# Mutations at the interface of a nanobody and a Vibrio NlpC/P60 family protein

A phenylalanine at the end of a helix marked the site on the target, an NlpC/P60 family protein from Vibrio, with charged side chains and a short C-terminal strand nearby. All structures and binding outcomes were computed, not measured.

Target sequence: MKHRSVLMEAYDKWKGVPYLYGGQTRQGVDCSALVQTFFKQNFAYHLPRTTRTQSKVGHSITPFDKKEVGDLLFFKITRKSQHVGIYIGHQQFIHASQSNGVIISRLDNPYWSNKLWQIRRVSFSVSVTD

Starting nanobody: QVQLQESGGGLVQAGGSLRLSCAASGNTFRINVAGWYRQAPGKEREFVASIRRDGITYYADSVKGRFTISRDNAKNTVYLQMNSLKPEDTAVYYCAVVVDDGLSGDDDFDYWGQGTQVTVSS

Structure prediction before any mutation:
């Protein structure tokens, strides 16, 4: 699927970039800035800067097994702290981890699956007939 | 610096067609991804369509099947063919690009045109 391939190509450019609160560059990036940058650089689609505002874009995906590649995954880390990643299929998502920087993690890991509270889909679709 | 010039806007009756063009000019650059946005009075600017250098396209759900984005890399020009226009498509249409100009290792640049008015009468 070419949509996954686009996201994996973007990941290869960003993997290992360290986490930095408020960061927006390859020298350091936070979770929502990574998502914002991926959508801008690869789709020319502009997302809001913060996780809280990103959690309100597009439409909600319910139930969670209807998630598709490119959907935004929102996690509650603490009562006041949220995290966001990009679903890439196969129970995997791309995100900027505080401890590991930009990595792919598994959604079926209980740490992440227990914190997932919302999935959002931006309102656009891929047309791939070249 | 990259400059974007939109053209092709105007007044058209519902059901009609328009073709927008966005010509990019400047020194030593390549368009990695280009897109069209629109803003109606009193509304936020919204995504319409985008096209990557490799030819993959994306469309807002509201325009899919009616609008077609394309690009001519030799001319650094992006097009939006708009068919079956509706009054709800009335807006200022903006071209936006992400370029690779070779000047920054850490940041992609994001340029916007000045916009072209599209008015669809019922």
């Amino acid at each position: 699927m070419k949509h996954r391939s686009v996201l994996m190509e973007a990941y290869d450019k960003w993997k290992g970039v360290p986490y930095l609160y408020g960061g927006q560059t390859r020298q350091g990036v936070d979770c929502s800035a990574l998502v914002q940058t991926f959508f801008k650089q690869n789709f020319a689609y502009h997302l809001p800067r913060t996780t809280r505002t990103q959690s309100k874009v597009g439409h909600s995906i319910t139930p969670f097994d209807k998630k598709e590649v490119g959907d935004l995954l929102f996690f509650k880390i603490t009562r006041k702290s949220q995290h966001v990643g990009i679903y890439i299929g196969h129970q995997q998502f791309i995100h900027a981890s505080q401890s590991n920087g930009v990595i792919i993690s598994r959604l079926d890991n209980p740490y992440w699956s227990n914190k997932l509270w919302q999935i959002r889909r931006v309102s656009f679709s891929v047309s791939v007939t070249d | 610096q990259v400059q974007l010039q939109e053209s092709g806007g105007g007044l058209v009756q519902a059901g009609g067609s328009l073709r927008l063009s966005c010509a990019a000019s400047g020194n030593t650059f390549r368009i990695n991804v280009a897109g069209w946005y629109r803003q109606a009075p009193g509304k936020e600017r919204e995504f319409v369509a985008s096209i990557r250098r490799d030819g993959i396209t994306y469309y807002a759900d509201s325009v899919k099947g009616r609008f077609t984005i394309s690009r001519d890399n030799a001319k650094n020009t992006v097009y939006l063919q708009m068919n079956s226009l509706k009054p709800e498509d009335t807006a200022v249409y903006y071209c936006a690009v992400v370029v690779d100009d070779g000047l920054s290792g850490d940041d992609d640049f994001d340029y916007w045109g000045q916009g072209t008015q599209v008015t669809v009468s019922s």

Numbering is sequential along each chain, not by an antibody scheme. Each mutant carried two binder mutations and was compared with the incumbent, the best design so far, so neither mutation's effect was isolated.

## 1. Tyr59→Asn and Ser104→Leu

Binder Tyr59 (CDR2) paired its backbone with target Ser125 and rested on Ser127; binder Ser104 (CDR3) had no lasting contact. Carrying both mutations, the nanobody was predicted to bind more strongly, and it became the incumbent. Asn59 kept the pairing and hydrogen-bonded to target Ser127, perhaps suiting this polar strand better. Leu104 made no steady contact.

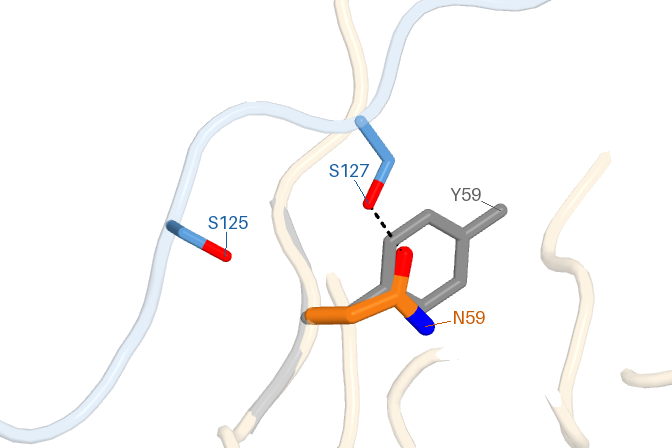
Tyr59→Asn beside target Ser125 and Ser127, with the old side chain gray, the new one orange and target residues blue. The close-ups each come from a single predicted structure, whose polar contacts are dashed; only those that persist from model to model count as bonds in the text.

## 2. Leu103→Trp and Asp106→Pro

Neither CDR3 residue touched the target consistently. The mutations left the nanobody a weaker predicted binder. Trp103 grazed target Gln41, and Pro106 lay against Gln24, Gln36 and Thr37. Added contact brought no benefit, possibly because proline constrained the loop.

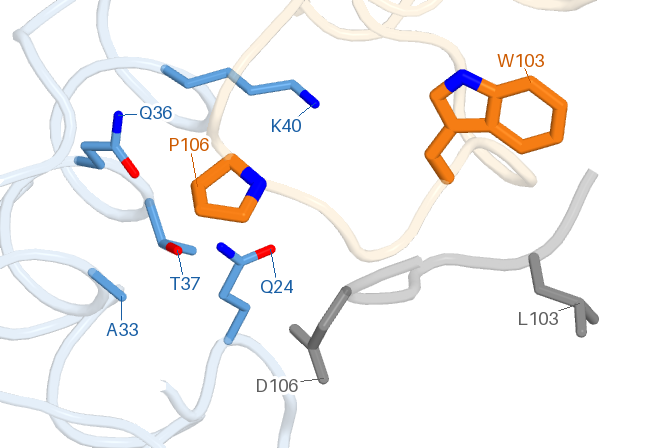
Asp106→Pro and Leu103→Trp near target Gln24, Gln36 and Thr37, with the old binder overlaid on the new pose.

## 3. Phe29→Ser and Asp100→Leu

Binder Phe29 (CDR1) and Asp100 (CDR3) both lacked stable contacts. Relative to the incumbent, the pair strengthened the modelled interaction and was carried forward. Ser29 remained uninvolved, but Leu100 packed against target Gln41. Binder Leu104 now reached target Arg26, and binder Asp108 formed a salt bridge with target Lys40, suggesting a better-seated CDR3.

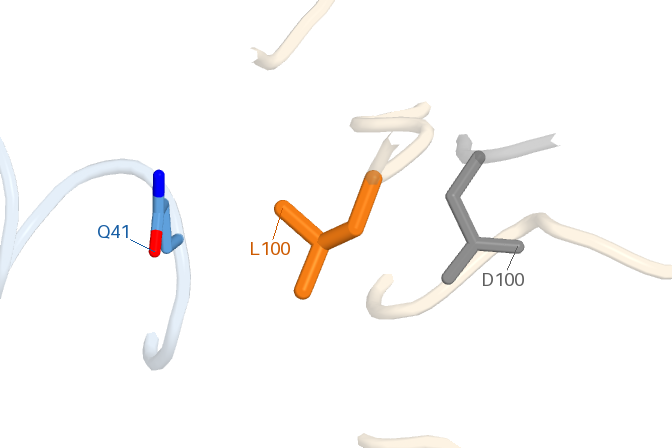
Asp100→Leu beside target Gln41.

## 4. Tyr58→Gln and Leu103→Arg

Binder Tyr58 (CDR2) lay across target Phe43, Phe124, Ser125 and Val126, while binder Leu103 brushed target Lys13. This mutant was expected to bind more weakly than the incumbent. Gln58 reached only the phenylalanines, and Arg103 found no steady partner. An aromatic ring probably covered this largely nonpolar patch better.

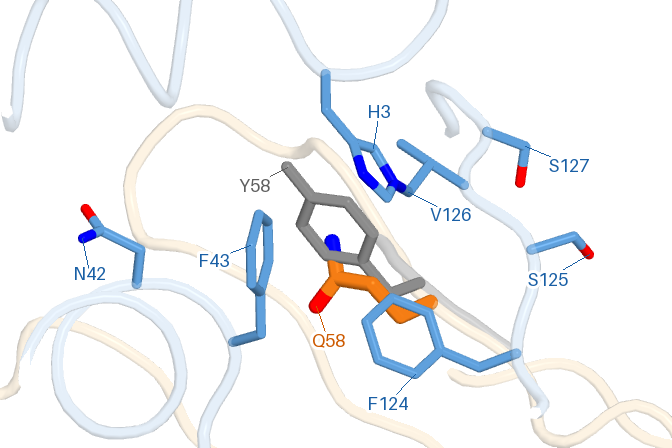
Tyr58→Gln among target Phe43, Phe124, Ser125 and Val126.

## 5. Ser50→Gly and Leu100→Val

Binder Ser50 (CDR2) hydrogen-bonded to the backbone of target Phe43, and binder Leu100 contacted target Gln41. The changes left a much weaker predicted binder. Val100 still touched Gln41, whereas Gly50 lost its bond, making the missing hydroxyl the likelier cause.

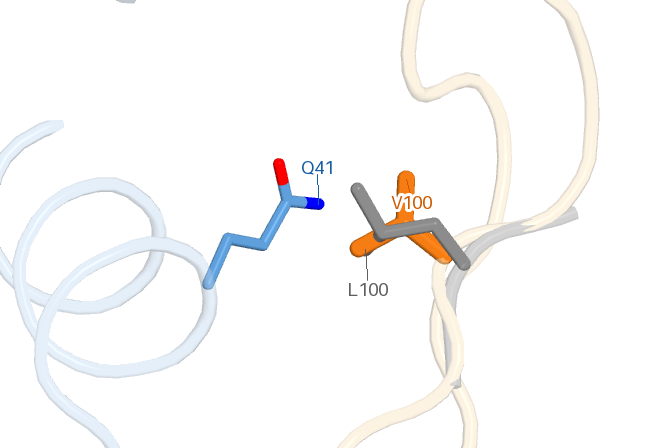
Leu100→Val beside target Gln41.

## 6. Val98→Phe and Asp110→Phe

In CDR3, Val98 packed against target Lys40 and Ala44, while Asp110 formed a salt bridge with Lys40 and touched His46. The modelled interaction became far weaker. Both rings contacted Lys40, but the bridge vanished, as did that between binder Asp106 and target Arg26. Bulk apparently could not replace charge pairing.

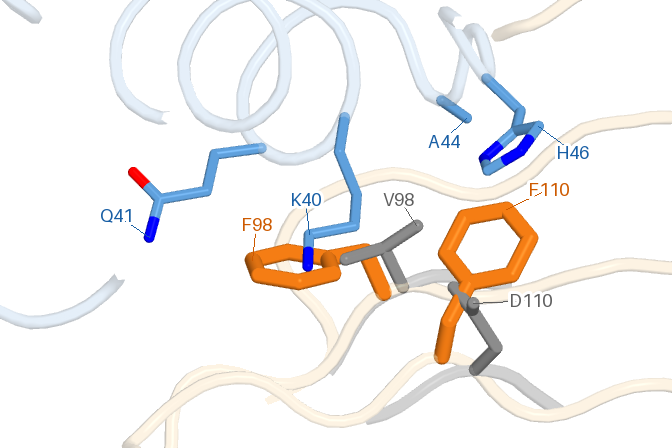
Val98→Phe and Asp110→Phe near target Lys40, Gln41, Ala44 and His46.

## 7. Tyr58→Glu and Asp108→Ser

Binder Tyr58 covered the target's Phe43 patch; binder Asp108 paired with target Lys40 and hydrogen-bonded to Gln41. With these mutations, predicted binding fell sharply. Glu58 bonded to target His3 but lost Ser125 and Val126, and Ser108 retained only Gln41. A charge beside phenylalanines and a forfeited salt bridge may both have hurt.

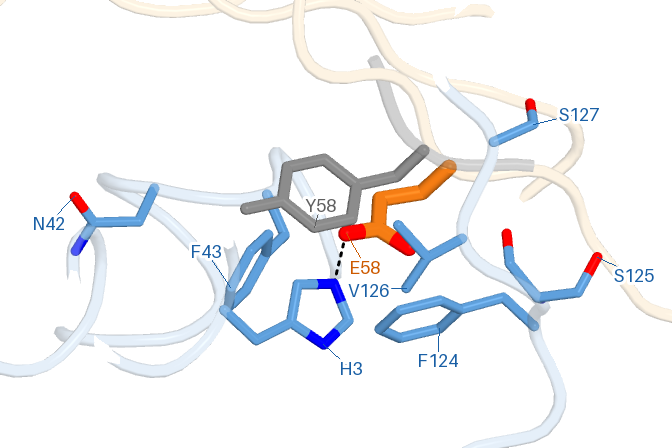
Tyr58→Glu near target His3, Phe43 and Phe124.

## 8. Leu100→Gly and Asp106→Pro

Binder Leu100 rested on target Gln41, and binder Asp106 by then formed a salt bridge with target Arg26. The substitutions yielded a much poorer binder in the model. Gly100 lost contact, Pro106 merely skimmed target Gln24 and Lys40, and binder Leu104 left Arg26. CDR3 seemed to have lost its footing.

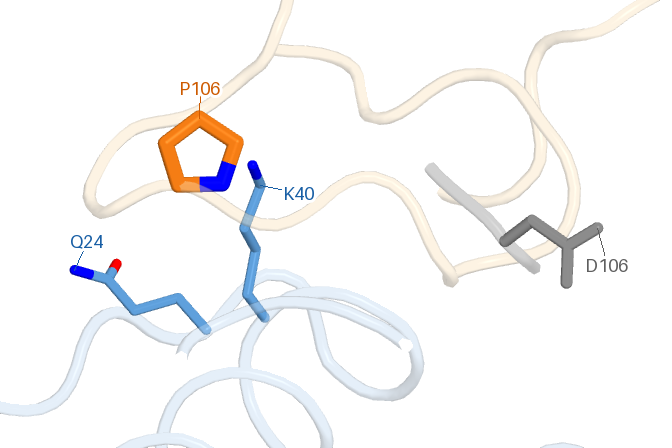
Asp106→Pro near target Gln24 and Lys40, with the old binder overlaid on the new pose.

## 9. Ile56→Thr and Leu104→Met

Binder Ile56 (CDR2) touched target Lys2, and binder Leu104 touched target Arg26. Relative to the incumbent, the computed interaction was far weaker. Thr56 only grazed target Val126, Met104 lay instead against Trp14 and Thr37, and binder Leu100 left target Gln41. Lost packing in either loop could have been responsible.

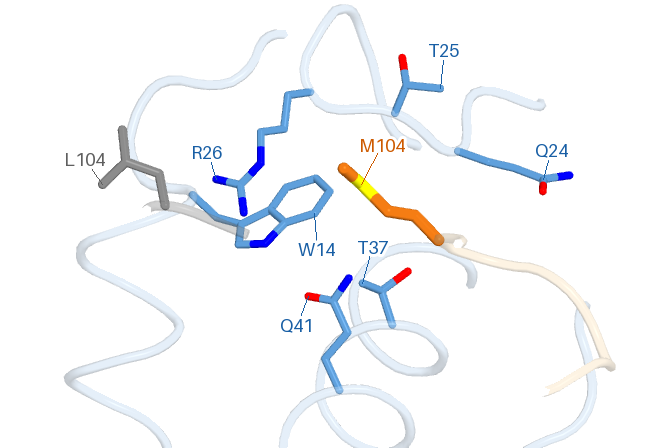
Leu104→Met near target Trp14, Arg26 and Thr37, with the old binder overlaid on the new pose.

## 10. Val33→Leu and Arg52→Ser

Binder Val33 (CDR1) contacted target Phe43 and Ala44. Binder Arg52 (CDR2) packed against target Val6, formed a salt bridge with Glu9 and hydrogen-bonded to Asn42. This mutant was predicted to bind much more weakly. It could not be placed reliably, so its contacts were unknown, although serine lacks arginine's reach and charge.

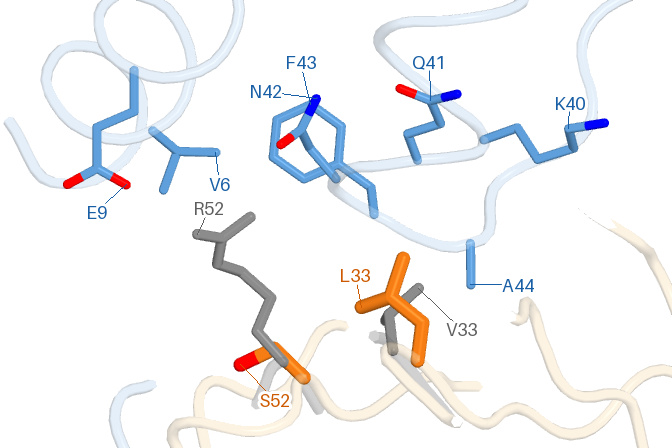
Val33→Leu and Arg52→Ser near target Val6, Glu9, Asn42, Phe43 and Ala44.

## 11. Ile56→Pro and Asp106→Thr

Binder Ile56 met target Lys2, and binder Asp106 paired with target Arg26. The mutations left predicted binding far weaker. Pro56 made no lasting contact. Thr106 hydrogen-bonded to target Lys40, which lost its bridge to binder Asp108. A neutral bond probably compensated poorly for the lost ion pairs.

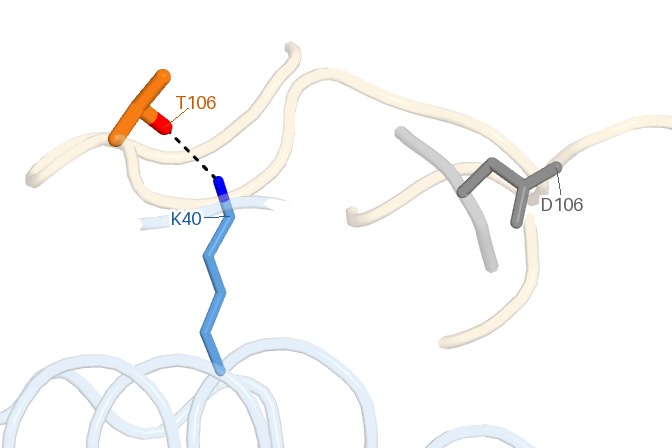
Asp106→Thr beside target Lys40, with the old binder overlaid on the new pose.

## 12. Arg52→Val and Leu100→His

Binder Arg52 engaged target Val6, Glu9 and Asn42, while binder Leu100 lay on target Gln41. The pair greatly weakened the modelled interaction. The pose shifted, Val52 scarcely reached Asn42, and His100 had no steady partner, consistent with arginine having anchored the nanobody.

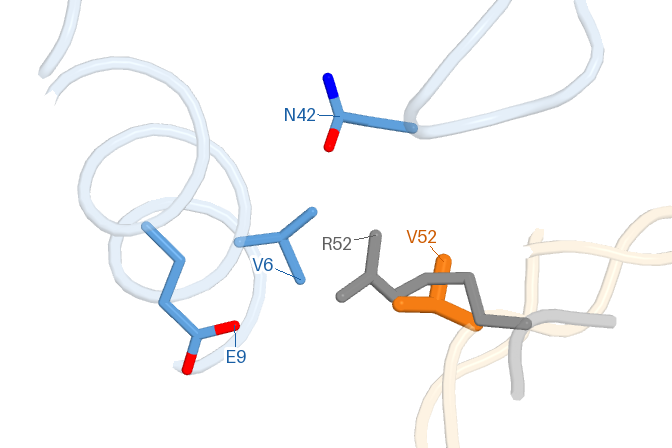
Arg52→Val near target Val6, Glu9 and Asn42.

## 13. Val98→Ile and Gly105→Ser

In CDR3, Val98 contacted target Lys40 and Ala44, and the Gly105 backbone hydrogen-bonded to target Gln41. Carrying these mutations, the nanobody was expected to bind more strongly and became the incumbent. Ile98 kept the same partners, Ser105 lightly touched target Lys13 and Gln41, and binder Asp106 gained contact with target Trp14. Isoleucine's extra carbon may have improved the fit, though the contacts did not settle this.

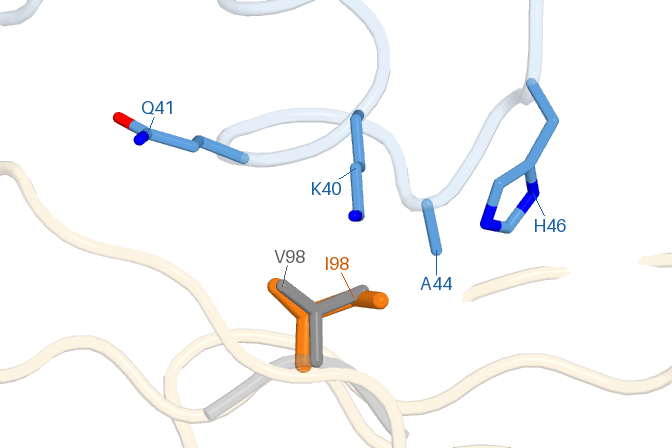
Val98→Ile near target Lys40, Gln41, Ala44 and His46.

## 14. Ser50→Lys and Asp107→Leu

Binder Ser50 bonded to the backbone of target Phe43; binder Asp107 (CDR3) only brushed target Gln41. The changes produced a far weaker predicted binder, with no dependable pose. Lysine was plausibly too long for the space serine had occupied.

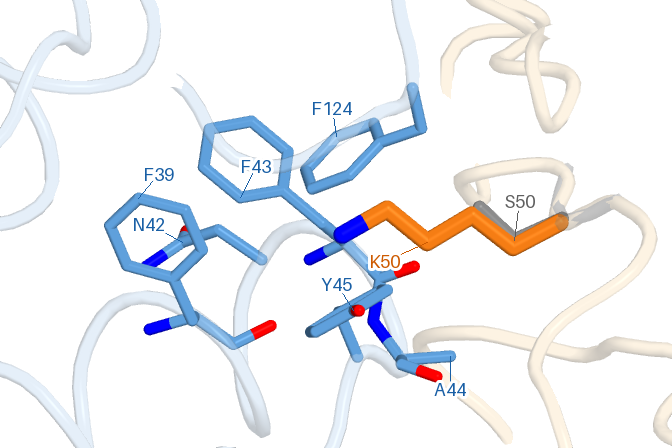
Ser50→Lys near target Phe43, Tyr45 and Phe124, with the mutant overlaid on the earlier pose.

## 15. Leu100→Glu and Ser105→Asp

Binder Leu100 packed against target Gln41, and binder Ser105 skimmed target Lys13 and Gln41. Relative to the incumbent, the predicted interaction weakened greatly. Glu100 lost contact, Asp105 grazed target Thr25, and the bridge from binder Asp106 to target Arg26 broke. Extra negative charge may have unsettled an already acidic loop.

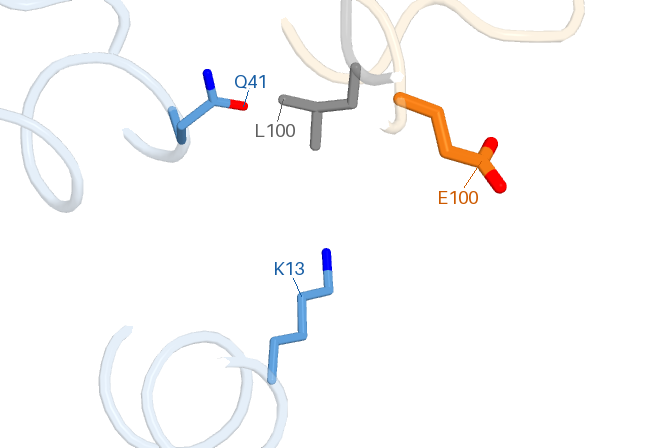
Leu100→Glu near target Lys13 and Gln41.

## 16. Ile56→Thr and Asn59→Tyr

Binder Ile56 now rested on target His3, and binder Asn59 paired with the backbone of target Ser125. This mutant was modelled as a much weaker binder. The restored Tyr59 kept the pairing and touched target Ser127, while Thr56 left His3 and barely reached Val126. Threonine had also fared poorly in mutant 9, but the reversion could have contributed.

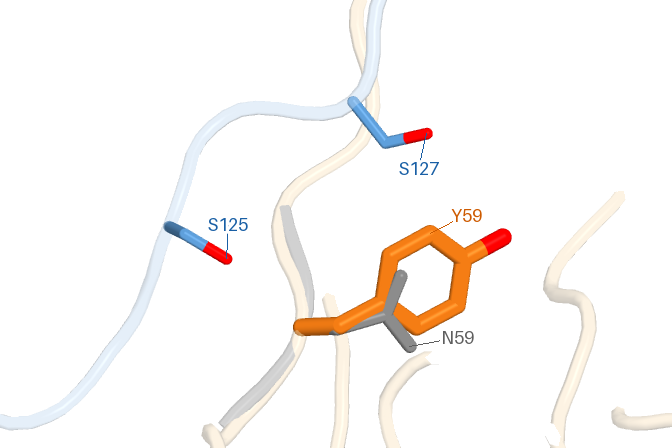
Asn59→Tyr beside target Ser125 and Ser127.

## 17. Ser50→Leu and Tyr58→Gln

Binder Ser50 and Tyr58 both met target Phe43, through a backbone hydrogen bond and packing, respectively. The mutations left expected binding far weaker, and no trustworthy pose emerged. Losing both the hydroxyl and the ring probably undermined the hold around that phenylalanine.

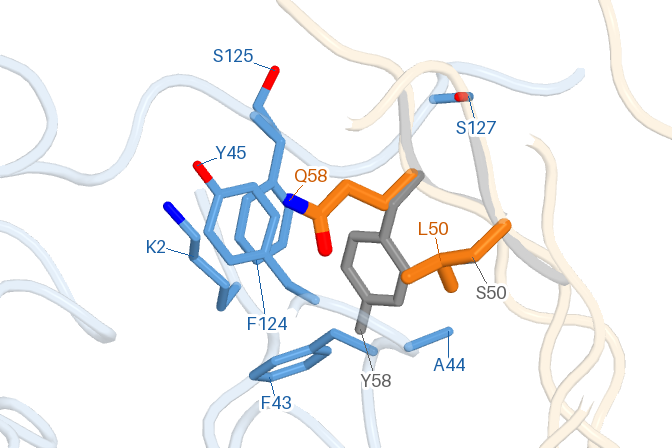
Tyr58→Gln and Ser50→Leu near target Phe43 and Phe124, with the mutant overlaid on the earlier pose.

## Final design and the target's preferences

Mutant 13 was best overall, with a confidently modelled interface and far stronger predicted binding than the start. It carried Phe29→Ser, Tyr59→Asn, Val98→Ile, Asp100→Leu, Ser104→Leu and Gly105→Ser.

Final nanobody: QVQLQESGGGLVQAGGSLRLSCAASGNTSRINVAGWYRQAPGKEREFVASIRRDGITYNADSVKGRFTISRDNAKNTVYLQMNSLKPEDTAVYYCAVIVLDGLLSDDDFDYWGQGTQVTVSS

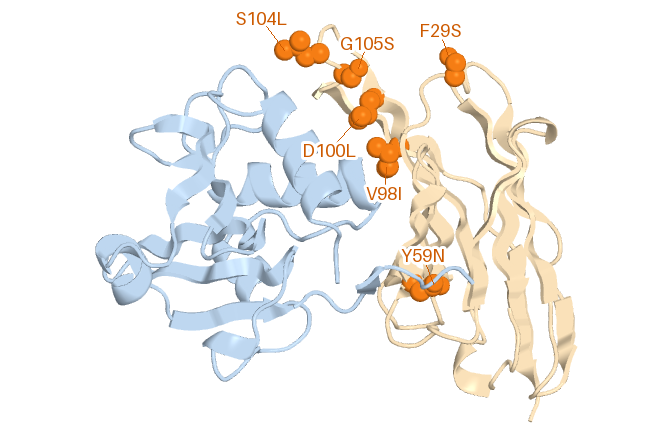
The final complex, with the target pale blue, the binder pale orange and side chains differing from the start as orange spheres.

Although paired mutations left individual contributions uncertain, the predictions favored a CDR2 with a small hydroxyl at 50 for the target's Phe43 backbone, arginine at 52 for Glu9 and Asn42, and an aromatic ring at 58 over Phe43, Phe124 and Val126. They also favored isoleucine at binder position 56 and asparagine at 59, whose backbone paired with the target's strand. Unmutated framework residues Tyr37, Phe47 and Trp112 covered target Ala44 to His46.

In CDR3, the predictions favored aliphatic side chains at 98, 100 and 104, against target Lys40, Gln41 and Arg26, respectively, with aspartate at 106 for Arg26 and at 108 and 110 for Lys40. They disfavored designs with glycine or bulk at binder position 50, short residues at 52, glutamine or glutamate at 58, proline at 56 or 106, extra acids at 100 and 105, or neutral replacements for the salt-bridging aspartates.